The target is an HxlR family transcriptional regulator from Streptomyces.

Target sequence: MTRSRAQDPNVCGVTAAIAVIDGKWKTSLLWLLESGPLRPGELRRRLPGLSEKVLTQTLREMTDDGLVHREVHDVLPPKTVYSLTGFGRDLAAALDPVAEWGHRRLELLREREAAS

Starting minibinder sequence: SDEDELEDYLDYLRMEEDELEEFLRERYGDDQAEEALAGMTPEDYEEFFDRQFGGRLSDDDRERLREFFREHEDELAEFWREFLAQ

The predicted pose of the binder on its target:
Amino acid sequence: MTRSRAQDPNVCGVTAAIAVIDGKWKTSLLWLLESGPLRPGELRRRLPGLSEKVLTQTLREMTDDGLVHREVHDVLPPKTVYSLTGFGRDLAAALDPVAEWGHRRLELLREREAAS
Amino acid sequence: SDEDELEDYLDYLRMEEDELEEFLRERYGDDQAEEALAGMTPEDYEEFFDRQFGGRLSDDDRERLREFFREHEDELAEFWREFLAQ
């Protein structure tokens, strides 16, 4: 039984977790919001290259997936704040070992580049 | 800062685009709601925000909204054209 259970999409928890963080910016947003609630402008400023429309769509998807909570304060102008849900924080913590593995891979690639 | 207010309004309007298009559809008809975004008048913004606040905006708030959106009318039209082009 080498890899069959890990590759079943609806049975494998890893595949389910990967599905909710697909796309370029979701892991970055997850990480930024881990430090606390942030407004959309703060998120944009911390992620250069992220367009307004992509940020909006990505936050909608993460909210729909239960990772992010949107709060709107009824003042003028309305103030919107995004934060992680408990489920979103659990996912962020679960990704720490994956991030460690990924950093090691990046280090290996840099070593190969320097040896050229 | 003084540009933060415009940014806050735009952040809200982007996230509420579906509600805004519905508002414009009710106001101007089904065929032109998306195109009407770029043509919104200060009065359109005022009425939309009054709707979002349950009809509870004061006369002072309404005047402040009209004045603000009149001052930024060209910037808003450009914003919507760029937003819709994506």

Every structure and every change in binding described here is a computed prediction, not a measurement.

## Mutant 1: positions 8 and 14

The binder receives tyrosine in place of both Asp8 and Arg14. The predicted effect on binding is roughly neutral, and the starting design remains the incumbent.

Asp8 forms salt bridges with the target's Arg39 and Lys79, whereas Tyr8 packs against them. Tyr14 keeps contact with the target's Glu52 but gives up the salt bridge to it, along with a backbone hydrogen bond to Arg60. It also removes a positive charge near the target's Arg44, so gains and losses may cancel.

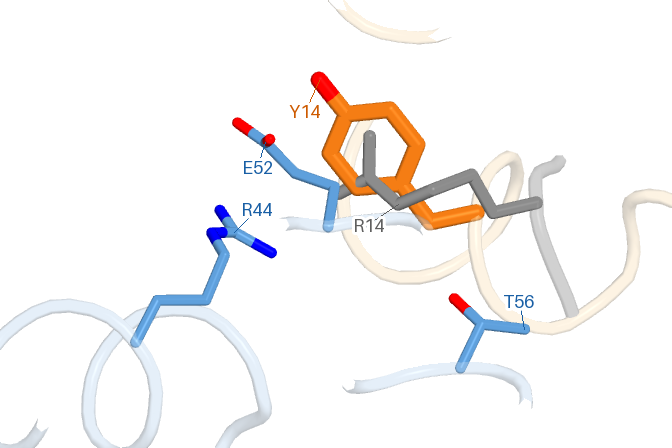
Tyrosine in place of Arg14, with the old side chain gray, the new one orange, and the target's Arg44, Glu52 and Thr56 blue. These views use one predicted model apiece and draw its polar contacts as dashes; the description keeps to bonds found in a majority of the models.

## Mutant 2: positions 8 and 9

With glutamate in place of Asp8 and isoleucine in place of Tyr9, this mutant is expected to bind less tightly than the incumbent.

Glu8 keeps the salt bridge to the target's Arg39 but not to Lys79. Tyr9 lies against the target's Pro77 and Pro78, while Ile9 reaches only Pro77, and the binder's Phe53 also loses Pro78. Either substitution could be responsible.

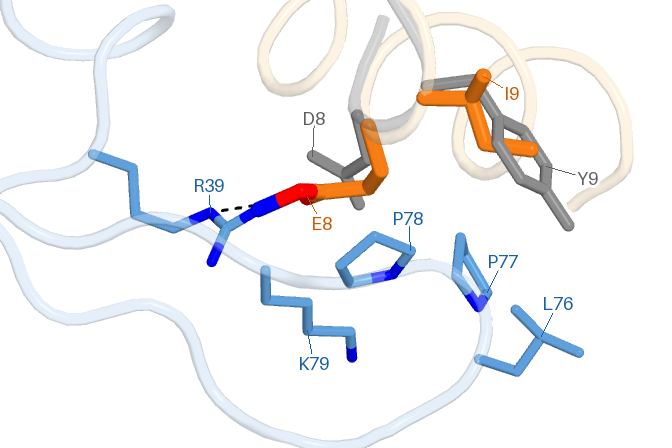
Glutamate in place of Asp8 and isoleucine in place of Tyr9, beside the target's Arg39, Pro77, Pro78 and Lys79.

## Mutant 3: positions 9 and 17

Threonine in place of Tyr9, with isoleucine in place of Glu17, is predicted to be favorable for binding. Both substitutions are carried forward in a new incumbent.

Thr9 only grazes the prolines that tyrosine covers, and Ile17 gives up a faint contact with the target's Arg60. Elsewhere on the first helix, Asp4 gains a salt bridge to the target's Arg45 and Glu7 settles against Gly41, while Asp11 loses both a salt bridge to Arg44 and an unfavorable approach to Glu52. The benefit may come from how the helix sits.

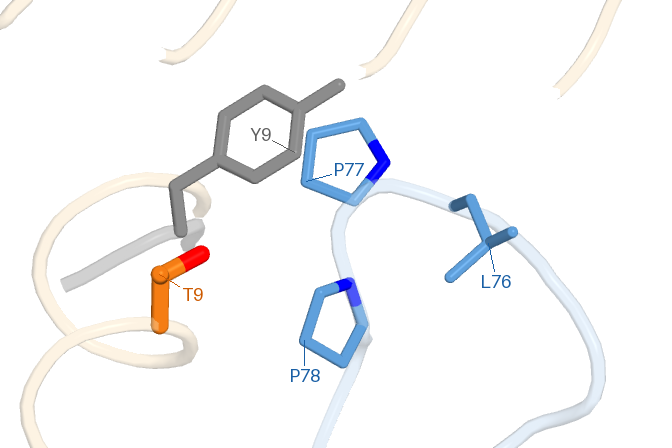
Threonine in place of Tyr9, beside the target's Leu76, Pro77 and Pro78.

## Mutant 4: position 17

For glutamate in place of Ile17, the model gives essentially unaltered binding, so the incumbent keeps isoleucine.

The restored glutamate again just brushes the target's Arg60. This reversal separates the previous pair: position 17 matters little, which points to Thr9 as the source of the predicted gain.

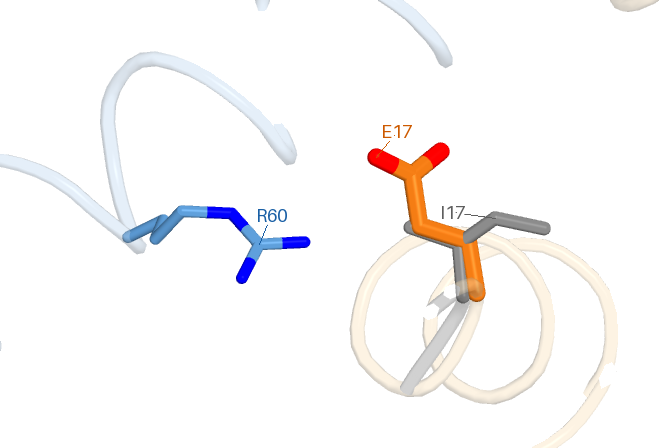
Glutamate in place of Ile17, near the target's Arg60.

## Mutant 5: positions 16 and 64

Arginine goes in place of Glu16 and tyrosine in place of Arg64. The predicted effect on binding is strongly negative.

In the incumbent, Glu16 pairs with the target's Arg70, and Arg64, on the fourth helix, donates a hydrogen bond to the backbone of the target's Leu76. The mutant cannot be placed reliably on the target, so its contacts are unknown. Arginine facing arginine is a plausible cause, though losing Arg64 may contribute.

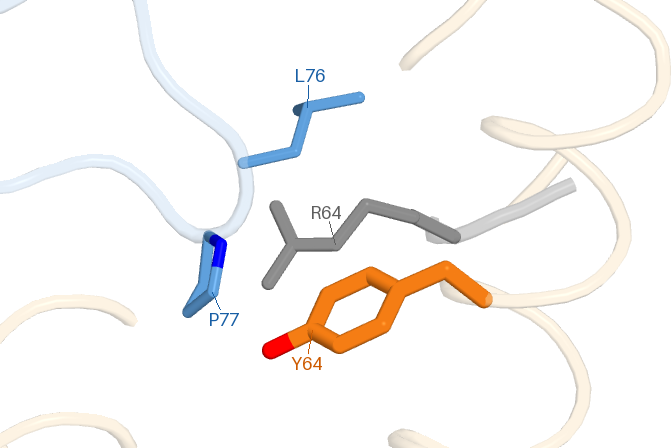
Tyrosine in place of Arg64, beside the target's Leu76 and Pro77.

## Mutant 6: position 14

Taken alone, phenylalanine in place of Arg14 is expected to give looser binding than the incumbent's.

Arg14 pairs with the target's Glu52 and lies along Lys53 and Thr56, but phenylalanine retains only Thr56. Tyrosine, tolerated here in the first mutant, still touches Glu52, so contact with that residue may matter as well as charge. That mutant, however, has a different background and a second substitution.

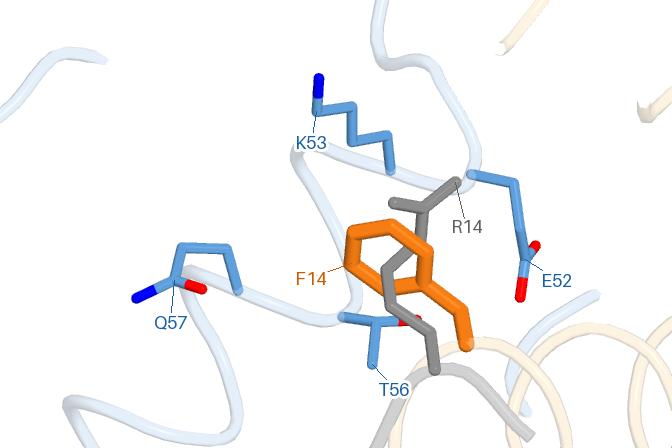
Phenylalanine in place of Arg14, among the target's Glu52, Lys53, Thr56 and Gln57.

## Mutant 7: position 49

Leucine in place of Phe49 is predicted to be very unfavorable for binding.

Both side chains reach from the third helix to the target's Pro78. Yet on the first helix, Leu10 loses the target's Glu52 and Asp11 loses Tyr82. A flat aromatic ring suits a proline surface, and Phe49 may also brace the binder in a way that leucine cannot.

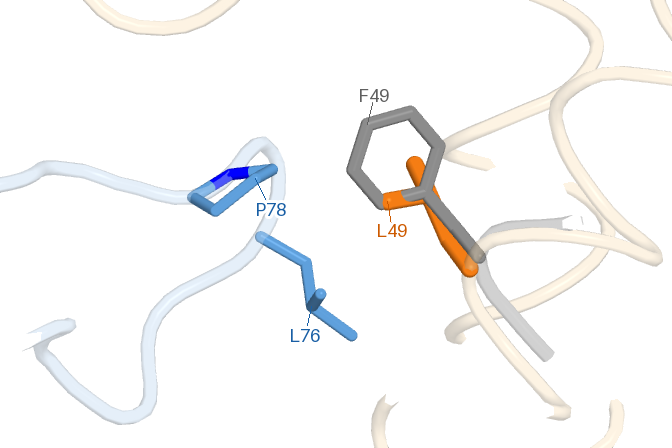
Leucine in place of Phe49, beside the target's Leu76 and Pro78.

## Mutant 8: position 61

With asparagine in place of Asp61, the model reports impaired binding.

Asp61 rests against the target's Leu76, whereas asparagine makes no lasting contact. The first helix also trades partners: Asp4 loses the target's Arg45, Glu7 gains it, and Arg14 comes close to the like-charged Arg44. Since leucine offers no charge to pair with, the aspartate may act by holding the binder's local shape.

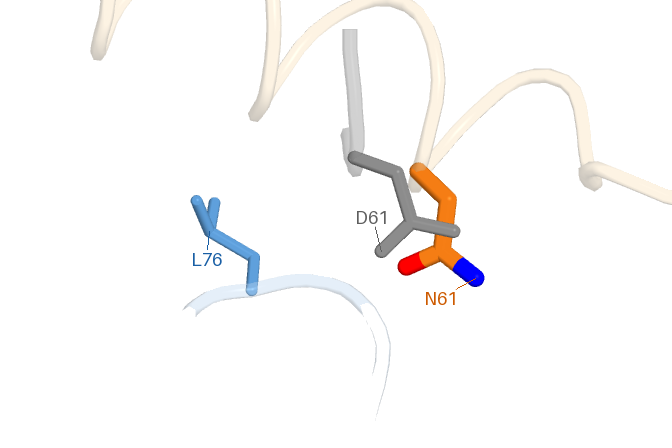
Asparagine in place of Asp61, beside the target's Leu76.

## Mutant 9: positions 4 and 8

The computed effect of glutamine in place of Asp4, together with asparagine in place of Asp8, is strongly negative.

The aspartates form salt bridges with the target's Arg45 and Arg39, respectively, and the neutral amides keep neither. Gln4 scarcely reaches Arg39, and Asn8 retains only packing against Lys79. The binder's Glu7 and Asp11 take over the two arginines, apparently without making up the loss.

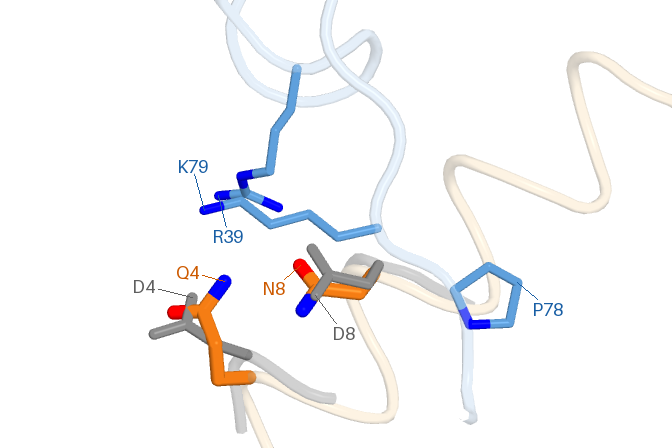
Glutamine in place of Asp4 and asparagine in place of Asp8, with the old binder laid onto the new pose near the target's Arg39, Pro78 and Lys79.

## Mutant 10: positions 10 and 49

Carrying tyrosine in place of Leu10 and glutamate in place of Phe49, this mutant is expected to bind far less tightly than the incumbent.

Leu10 ordinarily packs against the target's Glu52 and Phe49 against Pro78, but the mutant has no dependable binding arrangement. A carboxylate is a poor partner for a nonpolar proline ring, although the bulkier Tyr10 could also interfere.

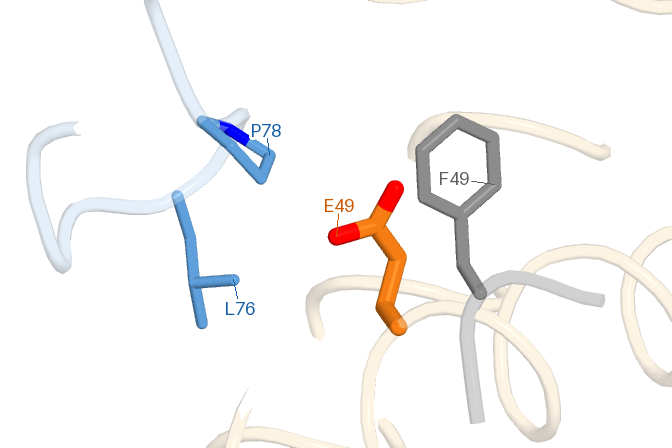
Glutamate in place of Phe49, beside the target's Leu76 and Pro78.

## Mutant 11: positions 7 and 68

Aspartate in place of Glu7, combined with methionine in place of Phe68, is computed to be highly unfavorable for binding.

Asp7 still touches the target's Gly41 and pairs with Arg44, and Met68 still meets Pro77. The contacts do not explain the result, but they show that a conservative substitution can keep its partners without the design faring as well.

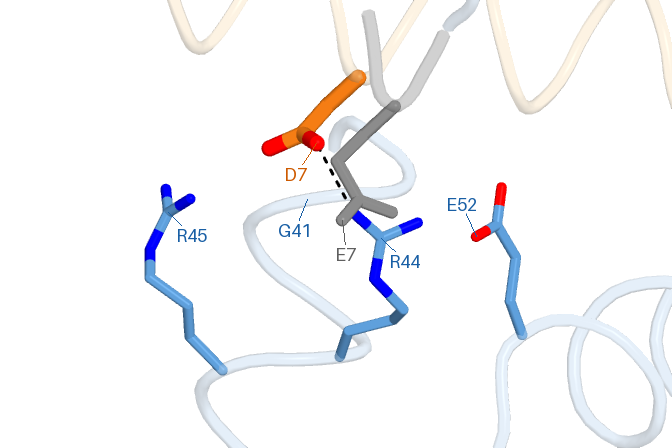
Aspartate in place of Glu7, among the target's Gly41, Arg44, Arg45 and Glu52.

## Mutant 12: positions 9 and 16

For tyrosine in place of Thr9 and aspartate in place of Glu16, the model gives greatly impaired binding.

Asp16 preserves the salt bridge to the target's Arg70, and Tyr9 again covers Pro77 and Pro78. However, the binder's Asp4 loses the target's Arg45 and Glu7 loses Gly41, undoing contacts that arrive with threonine. The large ring may reseat the helix, though the shorter acid at 16 may share the blame.

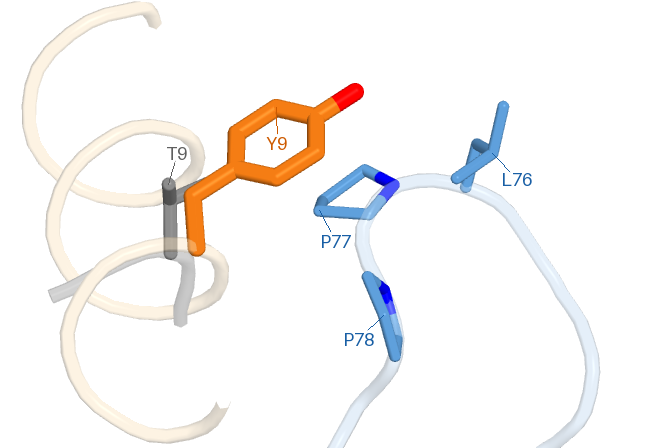
Tyrosine in place of Thr9, with the old binder laid onto the new pose near the target's Leu76, Pro77 and Pro78.

## Mutant 13: position 49

Tyrosine in place of Phe49 has a strongly negative predicted effect on binding.

The ring still meets the target's Pro78, but the binder shifts, and its Asp4, Glu7 and Leu10 lose the target's Arg45, Gly41 and Glu52, respectively. Only a hydroxyl has been added. Together with the leucine result, this suggests a site that needs phenylalanine's particular size and nonpolar shape.

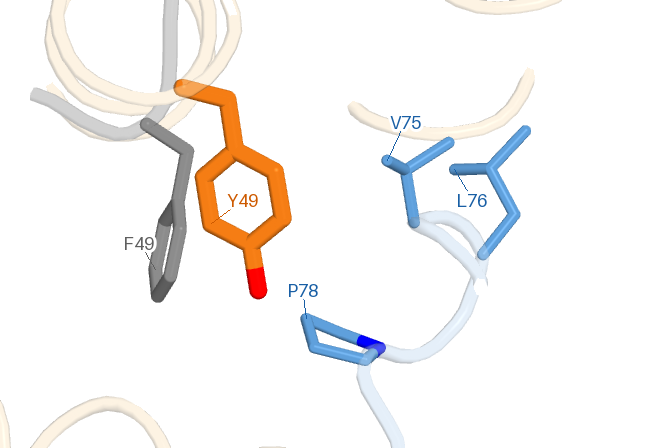
Tyrosine in place of Phe49, beside the target's Val75, Leu76 and Pro78.

## Mutant 14: positions 7 and 68

With methionine in place of Glu7 and leucine in place of Phe68, the mutant is predicted to bind much less tightly than the incumbent.

No trustworthy complex emerges. Methionine cannot reproduce the salt bridge to the target's Arg44, and leucine removes the aromatic ring from beside Pro77. Both mutants at these positions lose Phe68 and Glu7 together, so their contributions stay unresolved.

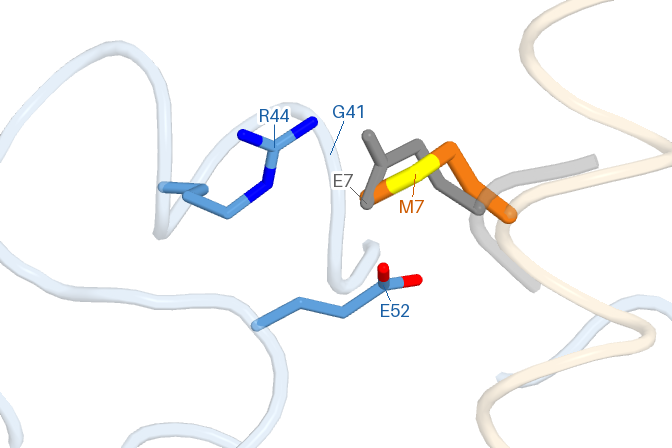
Methionine in place of Glu7, near the target's Gly41, Arg44 and Glu52.

## Mutant 15: position 8

Alanine in place of Asp8 is expected to be very unfavorable for binding.

Asp8 pairs with the target's Arg39 and packs against Lys79, and without it the model cannot settle on a placement. A methyl group offers neither charge nor reach. Because tyrosine is tolerated in the first mutant, extensive packing may be able to stand in for the charge, whereas alanine supplies neither.

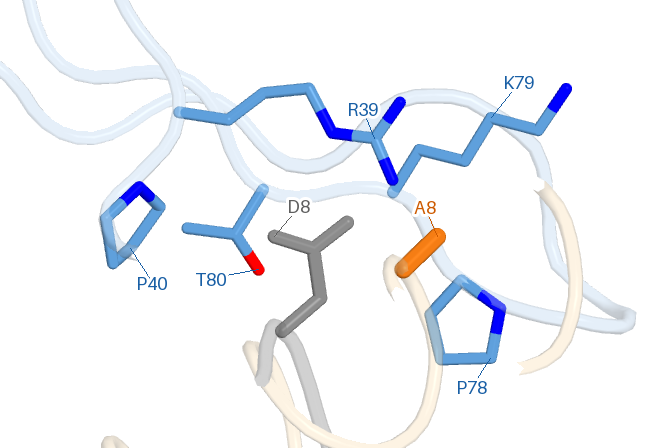
Alanine in place of Asp8, near the target's Arg39, Pro40, Pro78 and Lys79.

## Mutant 16: positions 9 and 52

Given tyrosine in place of Thr9 and methionine in place of the binder's Gln52, the model reports severely impaired binding.

Neither residue at 52 holds a contact with the target. Tyr9 regains the target's Pro77 and Pro78, and once more the binder's Asp4 and Glu7 lose Arg45 and Gly41. The recurrence alongside a different second substitution strengthens the inference that tyrosine seats this helix poorly.

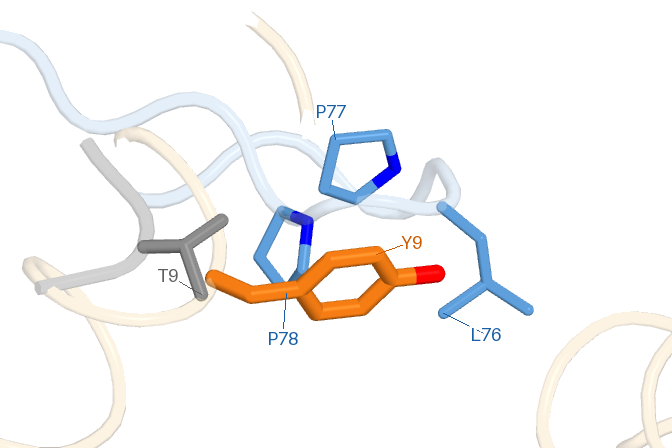
Tyrosine in place of Thr9, beside the target's Leu76, Pro77 and Pro78.

## Mutant 17: position 53

The predicted effect of alanine in place of the binder's Phe53 is negative.

Phenylalanine spans the target's Asp74 and Leu76, and alanine holds neither. Contacts along the first helix also rearrange, with Leu10 leaving the target's Glu52. The ring probably helps enclose this target loop, though its removal costs less than either single substitution at Phe49.

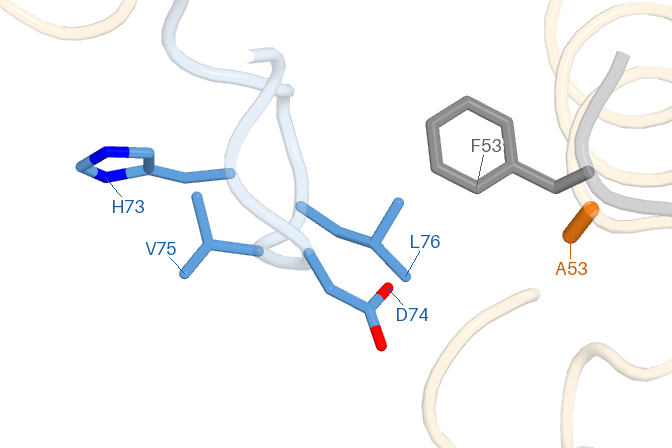
Alanine in place of Phe53, beside the target's His73, Asp74, Val75 and Leu76.

## Mutant 18: positions 8 and 49

A mutant with glycine in place of Asp8 and asparagine in place of Phe49 is expected to bind far less tightly than the incumbent.

Its position on the target is uncertain. Glycine cannot pair with the target's Arg39 and tends to destabilize helices, while asparagine is a small, polar partner for Pro78. Both positions are sensitive on their own, so either change might suffice.

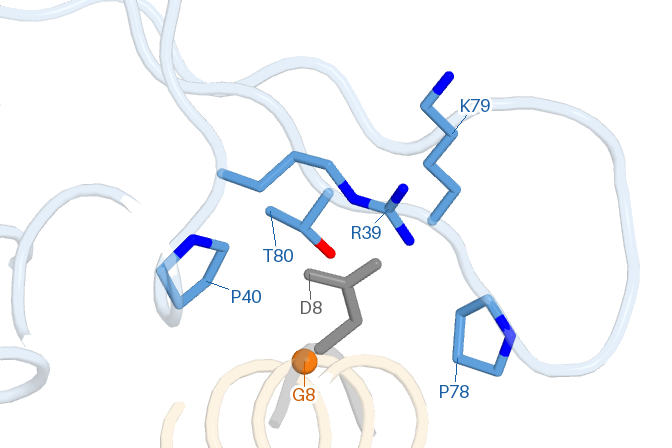
Glycine in place of Asp8, with the mutant laid onto the earlier design's pose near the target's Arg39, Pro40, Pro78 and Lys79.

## Mutant 19: position 15

Tyrosine in place of Met15 is predicted to be favorable for binding, and this mutant becomes the incumbent.

Methionine packs against the target's Thr56, Arg60, Arg70 and Tyr82 and makes a backbone hydrogen bond to Arg60. Tyrosine keeps the packing with Thr56 and the arginines but loses the rest, while the binder's Phe49 gains the target's Leu76. A rigid, flat ring may fit against arginine side chains better than flexible methionine does.

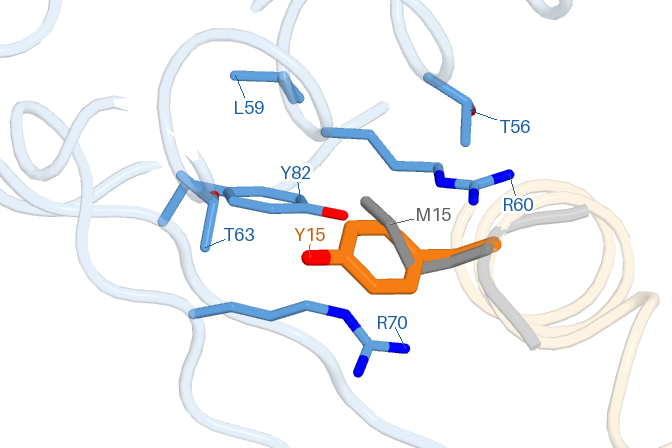
Tyrosine in place of Met15, among the target's Thr56, Arg60, Arg70 and Tyr82.

## What the target asks of a binder

The best design carries Thr9, Ile17 and Tyr15. It has a confidently modelled interface and is predicted to bind far better than the starting design.

Final sequence: SDEDELEDTLDYLRYEIDELEEFLRERYGDDQAEEALAGMTPEDYEEFFDRQFGGRLSDDDRERLREFFREHEDELAEFWREFLAQ

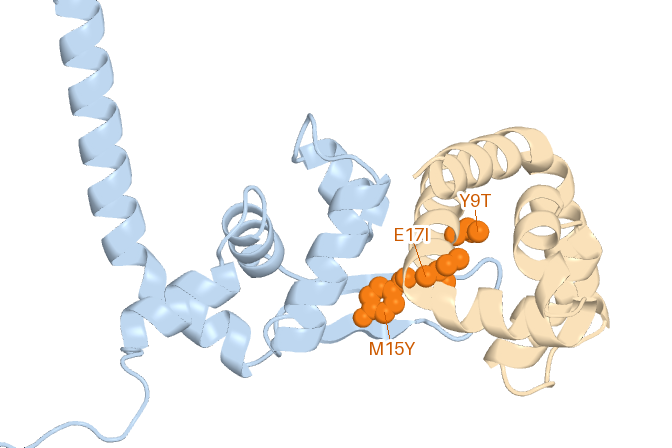
The whole final complex, with the target pale blue, the binder pale orange, and side chains that differ from the start as orange spheres.

Along the binder's first helix, the predictions favor acids facing the target's arginines: Asp4 with Arg45, Glu7 with Arg44, Asp8 with Arg39, and Glu16 with Arg70. Only Asp8 is substituted alone, so its support is the most direct. They also favor arginine at 14 opposite the target's Glu52, tyrosine at 15 against Thr56, Arg60 and Arg70, and a small threonine at 9. Position 17 appears indifferent. The binder's Asp11, which hydrogen bonds to the target's Thr56 and Tyr82, and Tyr12, which lies against Val72 and Pro78, are untested.

Around the target loop from Asp74 to Pro78, the predictions favor a largely nonpolar cradle, with phenylalanine at 49 above all, phenylalanine at 53, and probably phenylalanine at 68, together with Asp61 beside the target's Leu76. They argue against stripping charge from the first helix without replacing its contacts, restoring tyrosine at 9, or making even conservative substitutions at Phe49.